Side-chain swaps in an antibody Fv modeled against ribonuclease Z

The target was ribonuclease Z from Flavobacterium, or possibly one domain of it.

Target sequence: MKVEAHGHTNILKDTQGDLTAFIMKVSHEHKSFSDKNLVVDLSAHQSLTKKHLIEFTPLCRMHSKGKKSFVIVCENVNFTEMPKELVVVPTRQEALDLIEMDEIERDLGF

Starting Fv, numbered sequentially along each chain: VH: EVKLEESGGGLVQPGGSMKLSCVASGFTFLNSSMNWVRQSPEKGLEWVAEIRPHGPGWVTYYAESVKGRFTISSDKSKRSVYLQMNNLRAEDTGIYFCSLYYKWELYWGQGTLVTVSS VL: QAVVTQESALTTSPGETVTLTCRSSTGDDDDYPVFNWVQEKPDHLFTGLIGGMGERVPGVPARFSGSLIGDKAALTITGAQTDDEAIYFCALVPVTGIVFGGGTKLTVL

The predicted pose of the binder on its target:
Amino acid sequence: MKVEAHGHTNILKDTQGDLTAFIMKVSHEHKSFSDKNLVVDLSAHQSLTKKHLIEFTPLCRMHSKGKKSFVIVCENVNFTEMPKELVVVPTRQEALDLIEMDEIERDLGF
Amino acid sequence: EVKLEESGGGLVQPGGSMKLSCVASGFTFLNSSMNWVRQSPEKGLEWVAEIRPHGPGWVTYYAESVKGRFTISSDKSKRSVYLQMNNLRAEDTGIYFCSLYYKWELYWGQGTLVTVSS
Amino acid sequence: QAVVTQESALTTSPGETVTLTCRSSTGDDDDYPVFNWVQEKPDHLFTGLIGGMGERVPGVPARFSGSLIGDKAALTITGAQTDDEAIYFCALVPVTGIVFGGGTKLTVL
Repeated sequence: MKVEAHGHTNILKDTQGDLTAFIMKVSHEHKSFSDKNLVVDLSAHQSLTKKHLIEFTPLCRMHSKGKKSFVIVCENVNFTEMPKELVVVPTRQEALDLIEMDEIERDLGF
Repeated sequence: EVKLEESGGGLVQPGGSMKLSCVASGFTFLNSSMNWVRQSPEKGLEWVAEIRPHGPGWVTYYAESVKGRFTISSDKSKRSVYLQMNNLRAEDTGIYFCSLYYKWELYWGQGTLVTVSS
Repeated sequence: QAVVTQESALTTSPGETVTLTCRSSTGDDDDYPVFNWVQEKPDHLFTGLIGGMGERVPGVPARFSGSLIGDKAALTITGAQTDDEAIYFCALVPVTGIVFGGGTKLTVL
């Protein structure tokens, strides 16, 4: 797992190819990430499906309790087939743009 | 916290049109889904339409019973969601609620009554 | 299309524990069904009670709790009060739309 800090956001990239192990590791270490927005970068994965991505639902729920953004980066899925709770975008830049807007809205008291 | 306020209901004849409005605050658009839900004595609670963010725009969904007649829309700058209802029928009569699905929780407004009658 | 099934009516007494249940007809294709519980009081006052993680919505009394038991969602009221007399709706939240149950009329005598 590679961790990149970008201001109020941590970008977590799976480097091992075992998605279940990655989810478990992030969940176990979640206190280290709970104070920032989180981007889960799955761009190195090739054959991901809806079933793979819905396994992030518990992690997303845990992170959202802290009122921080949670966004998944993955190119090869139809986001309209995801549970409403999972935000999936094709690129890191889109993830960061969405998070910036979410922060502005939180800061304005929406 | 989350506040939802509907308006625009009233009496309308069959075949008529009406536009409902909902002003909503206390949430961020990321992971939000705005819905119209109606209640009638005969059918109970019935989901009508949904709008949620997608990039710079929106994705919308409709119940089969209203598809082609109703249009959900949003104005982000006004924190508002709308339901344009065309070609209204007696079976569209009910109390219409703006309902927010946000971070796994449902929030409700007070409702606005729509009566479709000759 | 999904159908959400609830008890039509239940009766309890003040101080008793009562459990309302909710089941979806499409449970065989849903790995993470999301159920919410909603209370309706007169006059058409709807309040969210239990969110999709089984948590209480802010401001909801601690006597309300949500759980999943197999393919069923459950709402438990521990120590029912006369003010809990209401209609309780279960809501399944799929990818698009919301599917409501018919509601359970809870009487507290």

All structures and effects on binding described here were computed, and none has been tested by experiment.

The first variant combined VH F29Q, E50I and Y101L, and it ranked far lower than the starting design. In that design, the backbone of VH Phe29 in CDR-H1 hydrogen-bonded to target Glu105, and VH Glu50 in CDR-H2 formed a salt bridge with target Lys84. VH Tyr101 in CDR-H3 lay against the same lysine and hydrogen-bonded to its loop neighbor, Glu85. The variant could not be placed reliably on the target. Isoleucine and leucine cannot supply those polar side-chain interactions, a plausible cause, though no single swap could be blamed.

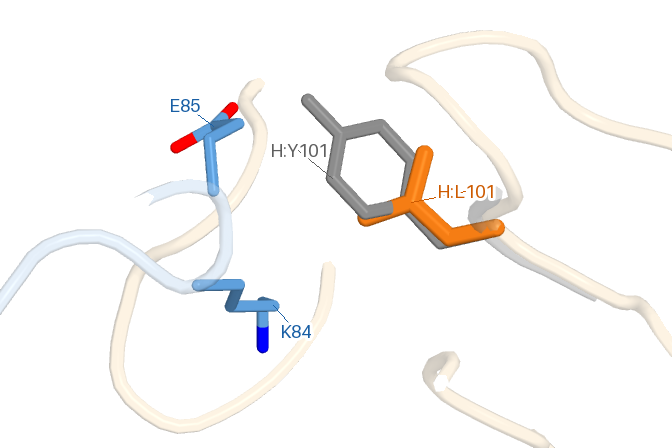
VH Y101L overlaid on the earlier pose near target Lys84 and Glu85, with the old side chain gray, the new one orange and target residues blue. Each close-up shows one of several predicted models, with close polar atoms joined by dashes; the text counts only contacts that most of the models share.

VH E50F, made alone, was predicted to diminish binding sharply. Phenylalanine put a bulky, neutral ring where a carboxylate had paired with target Lys84, and no dependable binding pose emerged. This suggested that the lysine needed an acidic partner, that the site had little spare room, or both.

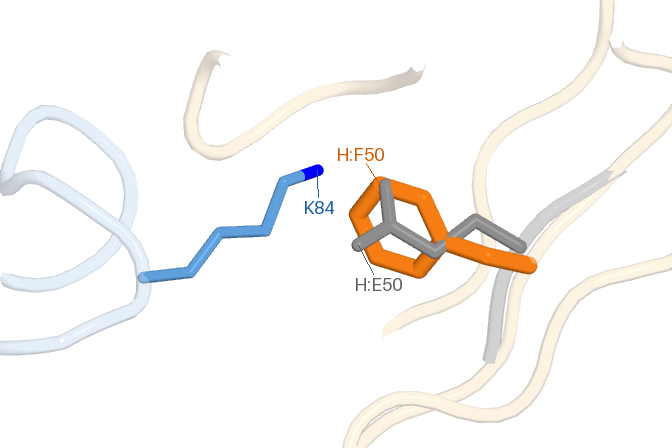
VH E50F overlaid on the earlier pose beside target Lys84.

A variant carrying VH F27L, R52F and W104R ranked much worse, and its placement on the target was uncertain. VH Phe27 had made a main-chain hydrogen bond with target Phe110, while VH Arg52 had only grazed the target around Lys84. VH Trp104, in CDR-H3, had covered Cys60, Arg61 and Ser64 on a target helix and hydrogen-bonded to target Glu85. Trading that broad ring for a positive charge near target Arg61 may have contributed.

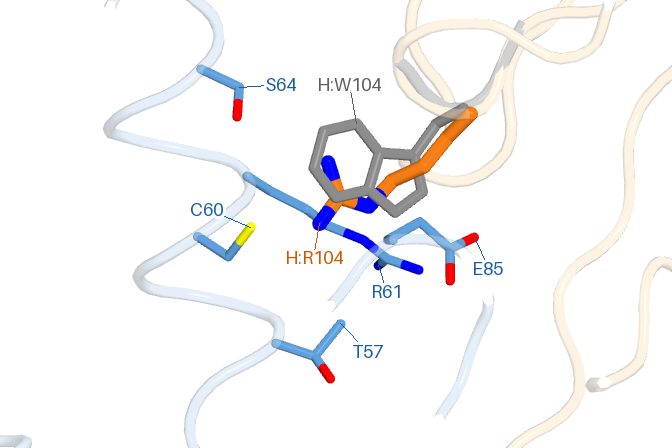
VH W104R overlaid on the earlier pose among target Thr57, Cys60, Arg61, Ser64 and Glu85.

Together, VL Y32Q, P94Q and G97W left the ranking essentially unchanged. In CDR-L1, glutamine gave up the tyrosine's packing on target Ile54 and Pro58 and its hydrogen bond to target Glu55. In CDR-L3, Gln94 preserved a backbone hydrogen bond to target Lys84, whereas Trp97 lost the one glycine had made. The bond from VH Trp104 to target Glu85 also disappeared. These contacts were apparently dispensable or somehow offset, and the starting design remained the incumbent.

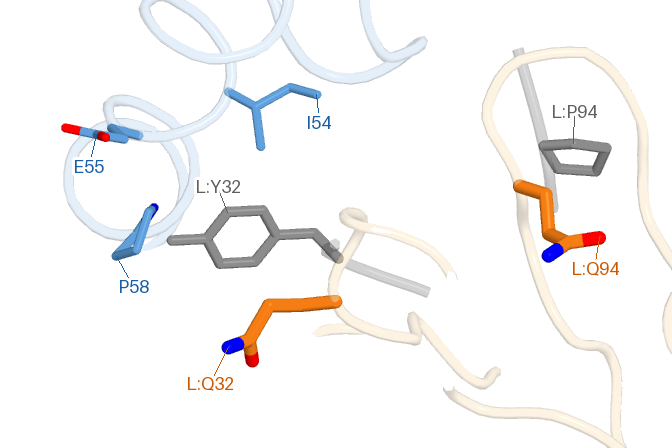
VL Y32Q and P94Q, shown with target Ile54, Glu55 and Pro58.

With VH F27M, VH Y101V and VL G97P, the Fv was predicted to bind far more weakly and had no trustworthy pose. Valine lacked the reach and hydroxyl that VH Tyr101 had offered target Lys84 and Glu85. VH Phe27 and VL Gly97 had bonded through their backbones, to target Phe110 and Lys84 respectively. Methionine could in principle keep such a bond, but proline restricts the backbone and might have distorted CDR-L3.

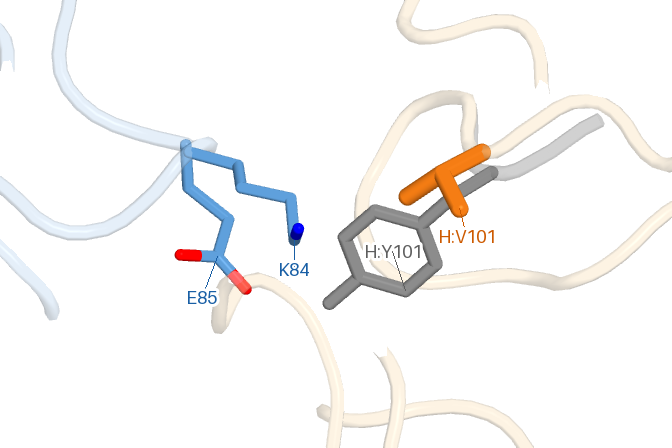
VH Y101V overlaid on the earlier pose near target Lys84 and Glu85.

VL P94Y ranked about level with the incumbent and was not retained. Tyrosine kept the proline's backbone hydrogen bond to target Lys84, although the one from VL Gly97 was lost. Since glutamine had also kept it, position 94 appeared to act through its main chain.

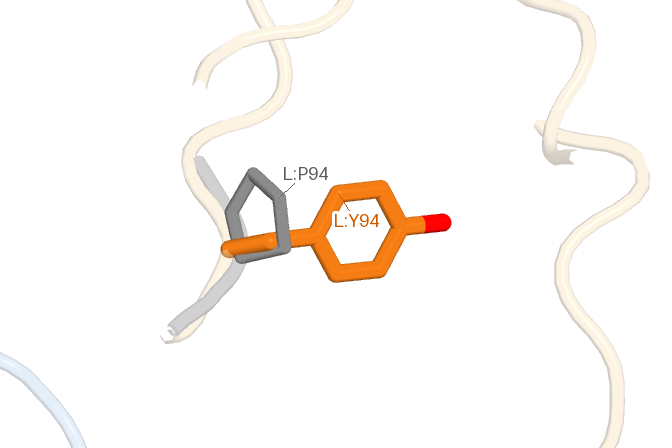
VL P94Y, with no target residue near enough to be drawn.

The CDR-L3 swap VL T96K was predicted to boost binding greatly, and this variant became the incumbent. Like the threonine, the new lysine only brushed target Lys84. Elsewhere, VL Glu55 gained a salt bridge to target Arg61, VH Trp104 lost its contact with target Ser64 and its hydrogen bond to target Glu85, and VL Met53 left target Lys65. The benefit may have been indirect, as the lysine's own contacts did not explain it.

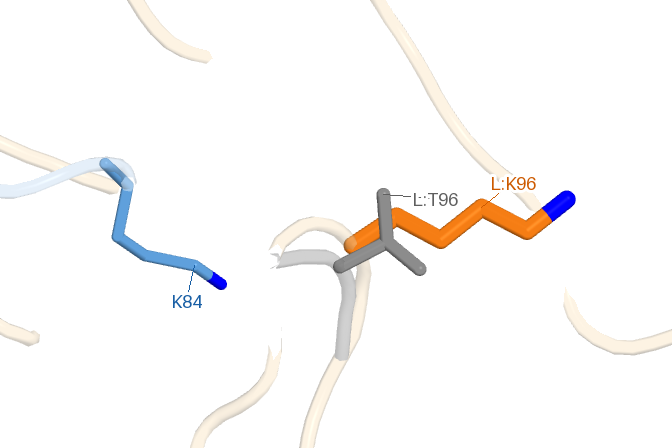
VL T96K beside target Lys84.

VH R52N, in CDR-H2, ranked far below the new incumbent. Arginine had packed against target Lys84 despite their like charges, whereas asparagine made no lasting contact. VH Pro56, Val59 and Tyr61 gained contacts at target Phe79 and Thr80, but VH His54 left that phenylalanine and the salt bridge to target Arg61 broke. The long side chain's packing seemed to be worth more than relief from repulsion.

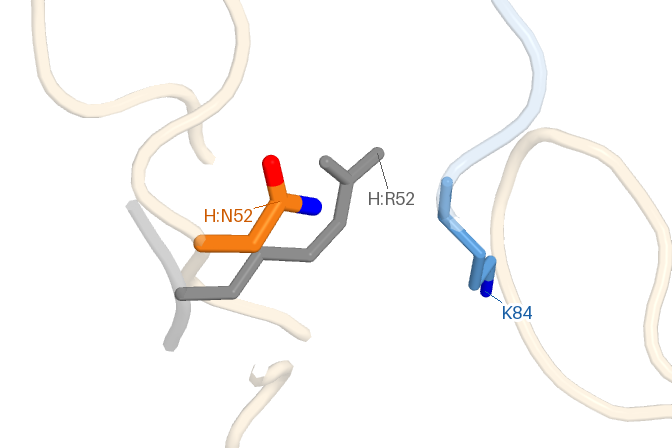
VH R52N beside target Lys84.

The combination of VH H54K, Y101F and W104V ranked lower. VH Lys54 rested on target Phe79 and Thr80 as histidine had. VH Phe101 still met target Lys84 but, lacking a hydroxyl, lost target Glu85, while VH Val104 touched that glutamate and no longer reached target Thr57, Cys60 or Arg61. The salt bridge to target Arg61 was also lost. New packing by VH Ser33 and VL Tyr32 apparently could not make up for the reduced CDR-H3 contact.

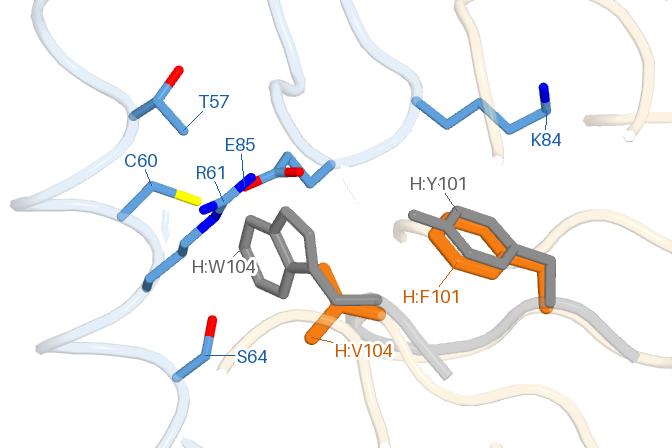
VH W104V and Y101F, shown with target Thr57, Cys60, Arg61, Lys84 and Glu85.

Much weaker binding was predicted for VH F29L, L30Y and E50D, which together yielded no reliable pose. VH Phe29 had contacted target Glu105, and VH Leu30 had nestled against target Val87, Leu98 and Asp102, where tyrosine may have been too large. Aspartate kept the charge of VH Glu50 but, being shorter, might not have reached target Lys84. These possibilities could not be separated.

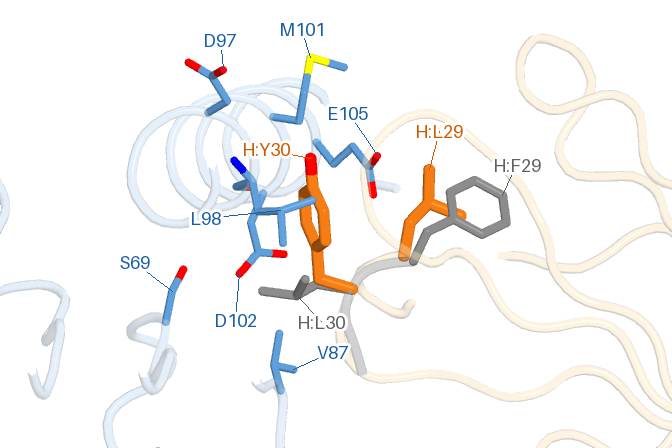
VH L30Y and F29L overlaid on the earlier pose near target Val87, Leu98, Asp102 and Glu105.

The variant with VH E50W, VH Y101K and VL M53W ranked far worse, and its position on the target was unresolved. It removed the acid paired with target Lys84 and put a positive charge where tyrosine had lain against that lysine. It also placed a rigid ring where the flexible VL Met53 of CDR-L2 had met target Arg61. The result was consistent with Lys84 favoring an acidic neighbor.

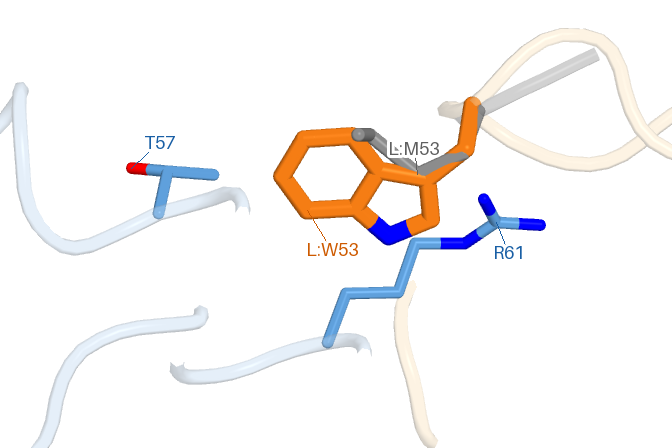
VL M53W overlaid on the earlier pose near target Thr57 and Arg61.

VH T28I, S33A and G55S were jointly predicted to diminish binding substantially. In CDR-H1, isoleucine still touched target Glu105 but lost the threonine's hydrogen bond to target Asp102 and its packing on target Arg106. VH Ala33 packed more closely on target Lys84 than serine had, and VH position 55 remained peripheral. The pose shifted, adding contacts through VH Tyr61 and VL Tyr32 but breaking the salt bridges from VH Lys76 to target Glu105 and from VL Glu55 to target Arg61. The threonine hydroxyl may have helped hold the Fv in register.

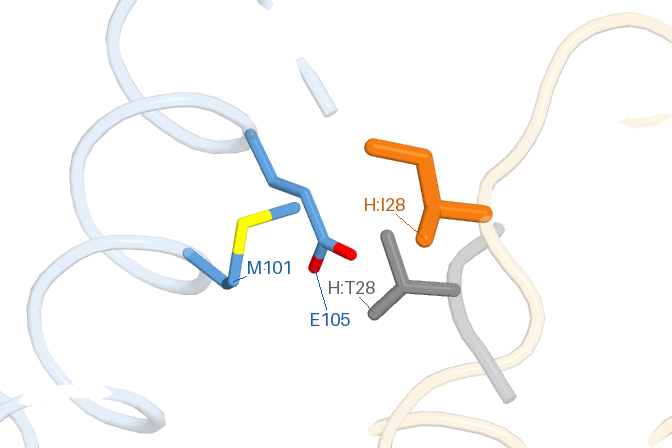
VH T28I near target Met101 and Glu105, with the old binder overlaid on the new pose.

Combining VH T28V, S33A and Y101I gave a far lower ranking and no credible pose. Valine resembles threonine in shape but cannot hydrogen-bond to target Asp102, and isoleucine likewise could not replace the tyrosine's bond to target Glu85. Both losses were plausible causes, although the alanine, shared with the preceding variant, could not be excluded.

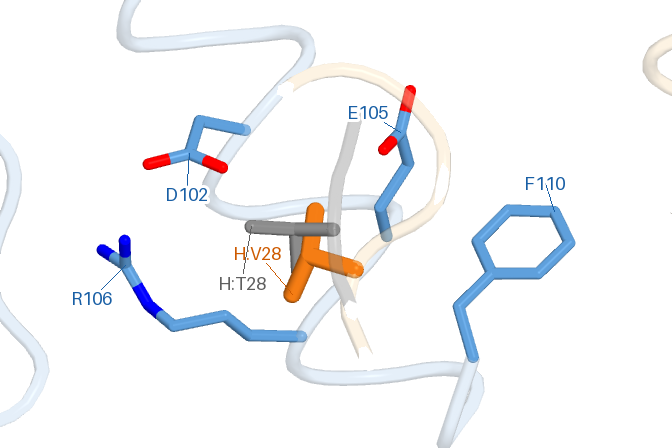
VH T28V overlaid on the earlier pose among target Asp102, Glu105, Arg106 and Phe110.

The swaps VH G55D, Y101L and W104K were predicted to weaken binding greatly, leaving the complex poorly defined. CDR-H3 lost the aromatic rings that had covered target Lys84, Glu85 and the helix around Arg61. Aspartate also introduced a charge where VH Gly55 had skimmed the nonpolar target Leu98. Any of these changes could have been responsible.

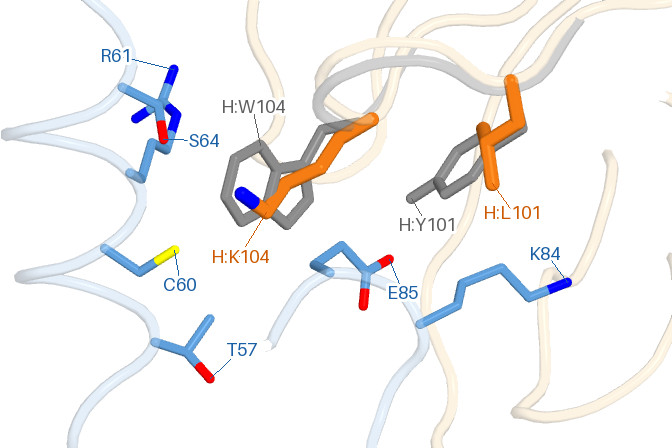
VH W104K and Y101L overlaid on the earlier pose near target Thr57, Cys60, Arg61, Lys84 and Glu85.

A variant bearing VH M34L, VH P56L and VL V34T ranked higher and became the incumbent. VH position 34 had no persistent target contact before or after, and VL position 34 stayed at the fringe of target Glu85. In CDR-H2, proline had only grazed target Glu94, whereas leucine packed on target Leu98. This hydrophobic pairing was a reasonable explanation, though the swap was never tested alone.

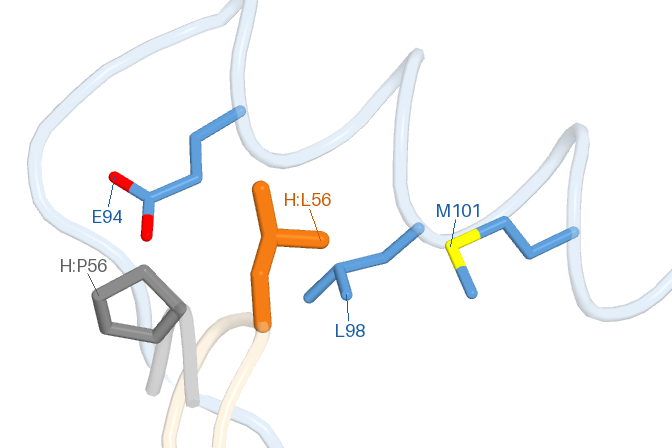
VH P56L near target Glu94, Leu98 and Met101.

Adding VH H54Q, VL P33H and VL E55D was predicted to make the Fv bind more tightly, and all three were carried forward. VH Gln54 kept the histidine's packing on target Phe79 and Thr80, and VL position 33 still made no stable contact. VL Glu55 in CDR-L2 had by then lost its hold on target Arg61, and aspartate restored the salt bridge. VL Tyr32 gained packing and a hydrogen bond at target Glu85, and VH Leu56 reached target Glu94. The gain may have drawn on any of these.

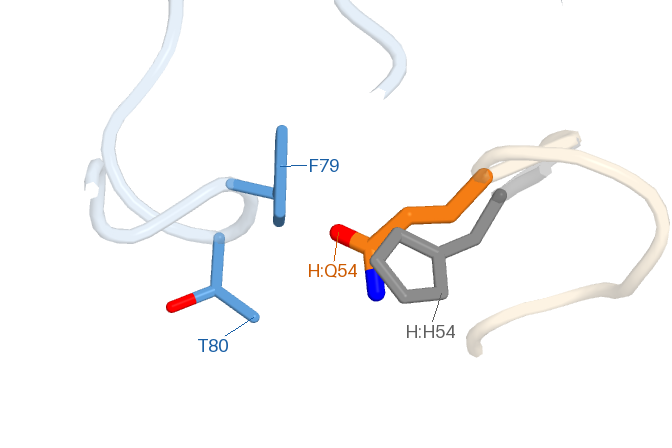
VH H54Q beside target Phe79 and Thr80.

VH S33N, Q54R and L56G together ranked worse than the incumbent. VH Asn33, like serine, scarcely reached target Lys84, and VH Arg54 kept target Phe79 but lost Thr80. Glycine, having no side chain, gave up the leucine's packing on target Glu94 and Leu98. This supported a role for VH Leu56 without isolating it.

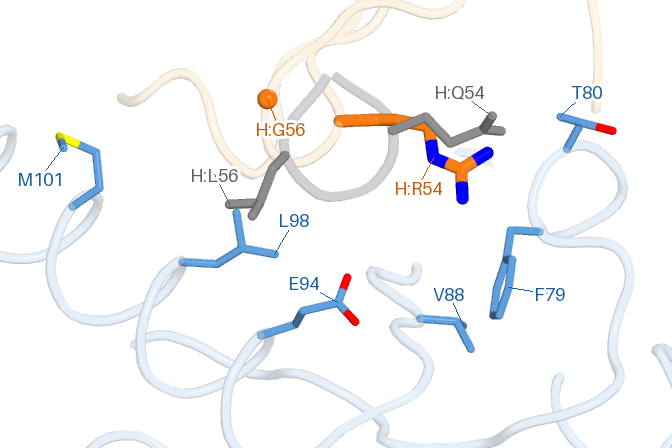
VH Q54R and L56G, shown with target Phe79, Thr80, Glu94 and Leu98.

The best design overall carried VH M34L, H54Q and P56L with VL P33H, V34T, E55D and T96K. It ranked far higher than the starting design, and its interface was predicted with confidence.

Final Fv: VH: EVKLEESGGGLVQPGGSMKLSCVASGFTFLNSSLNWVRQSPEKGLEWVAEIRPQGLGWVTYYAESVKGRFTISSDKSKRSVYLQMNNLRAEDTGIYFCSLYYKWELYWGQGTLVTVSS VL: QAVVTQESALTTSPGETVTLTCRSSTGDDDDYHTFNWVQEKPDHLFTGLIGGMGDRVPGVPARFSGSLIGDKAALTITGAQTDDEAIYFCALVPVKGIVFGGGTKLTVL

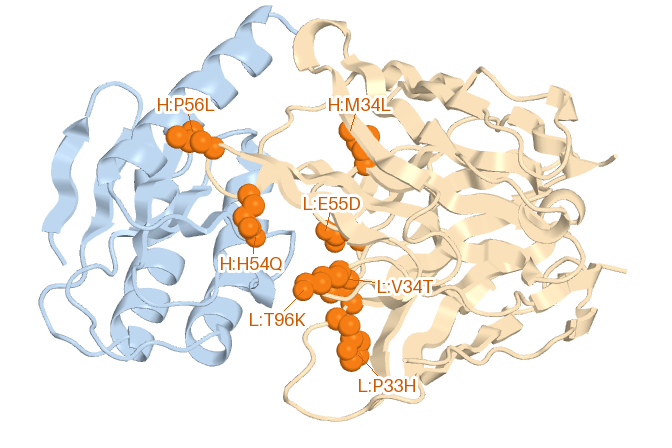
The whole final complex, with the target pale blue, the binder pale orange and side chains that differ from the start shown as orange spheres.

The predictions favored a binder built around the target's Lys84–Glu85 loop, with glutamate at VH 50 pairing with the lysine, a long arginine at VH 52 packing against it, and tyrosine at VH 101 contacting both residues. On the target helix bearing Arg61, they favored a broad aromatic ring at VH 104 and an acid at VL 55. Along the target helix running from Glu94 to Arg106, they favored leucines at VH 30 and 56 against Leu98, a threonine hydroxyl at VH 28 for Asp102, and basic framework residues at VH 76 and 79 for Glu105. Lysine was preferred to threonine at VL 96 for reasons that remained unclear, while VL 94 tolerated varied side chains.

The clearest changes to avoid were putting a bulky neutral residue in place of VH Glu50 and shortening VH Arg52 to asparagine, each predicted to be costly on its own. Variants that replaced VH Thr28, Tyr101 or Trp104 also consistently ranked lower, although that evidence came only from combined swaps.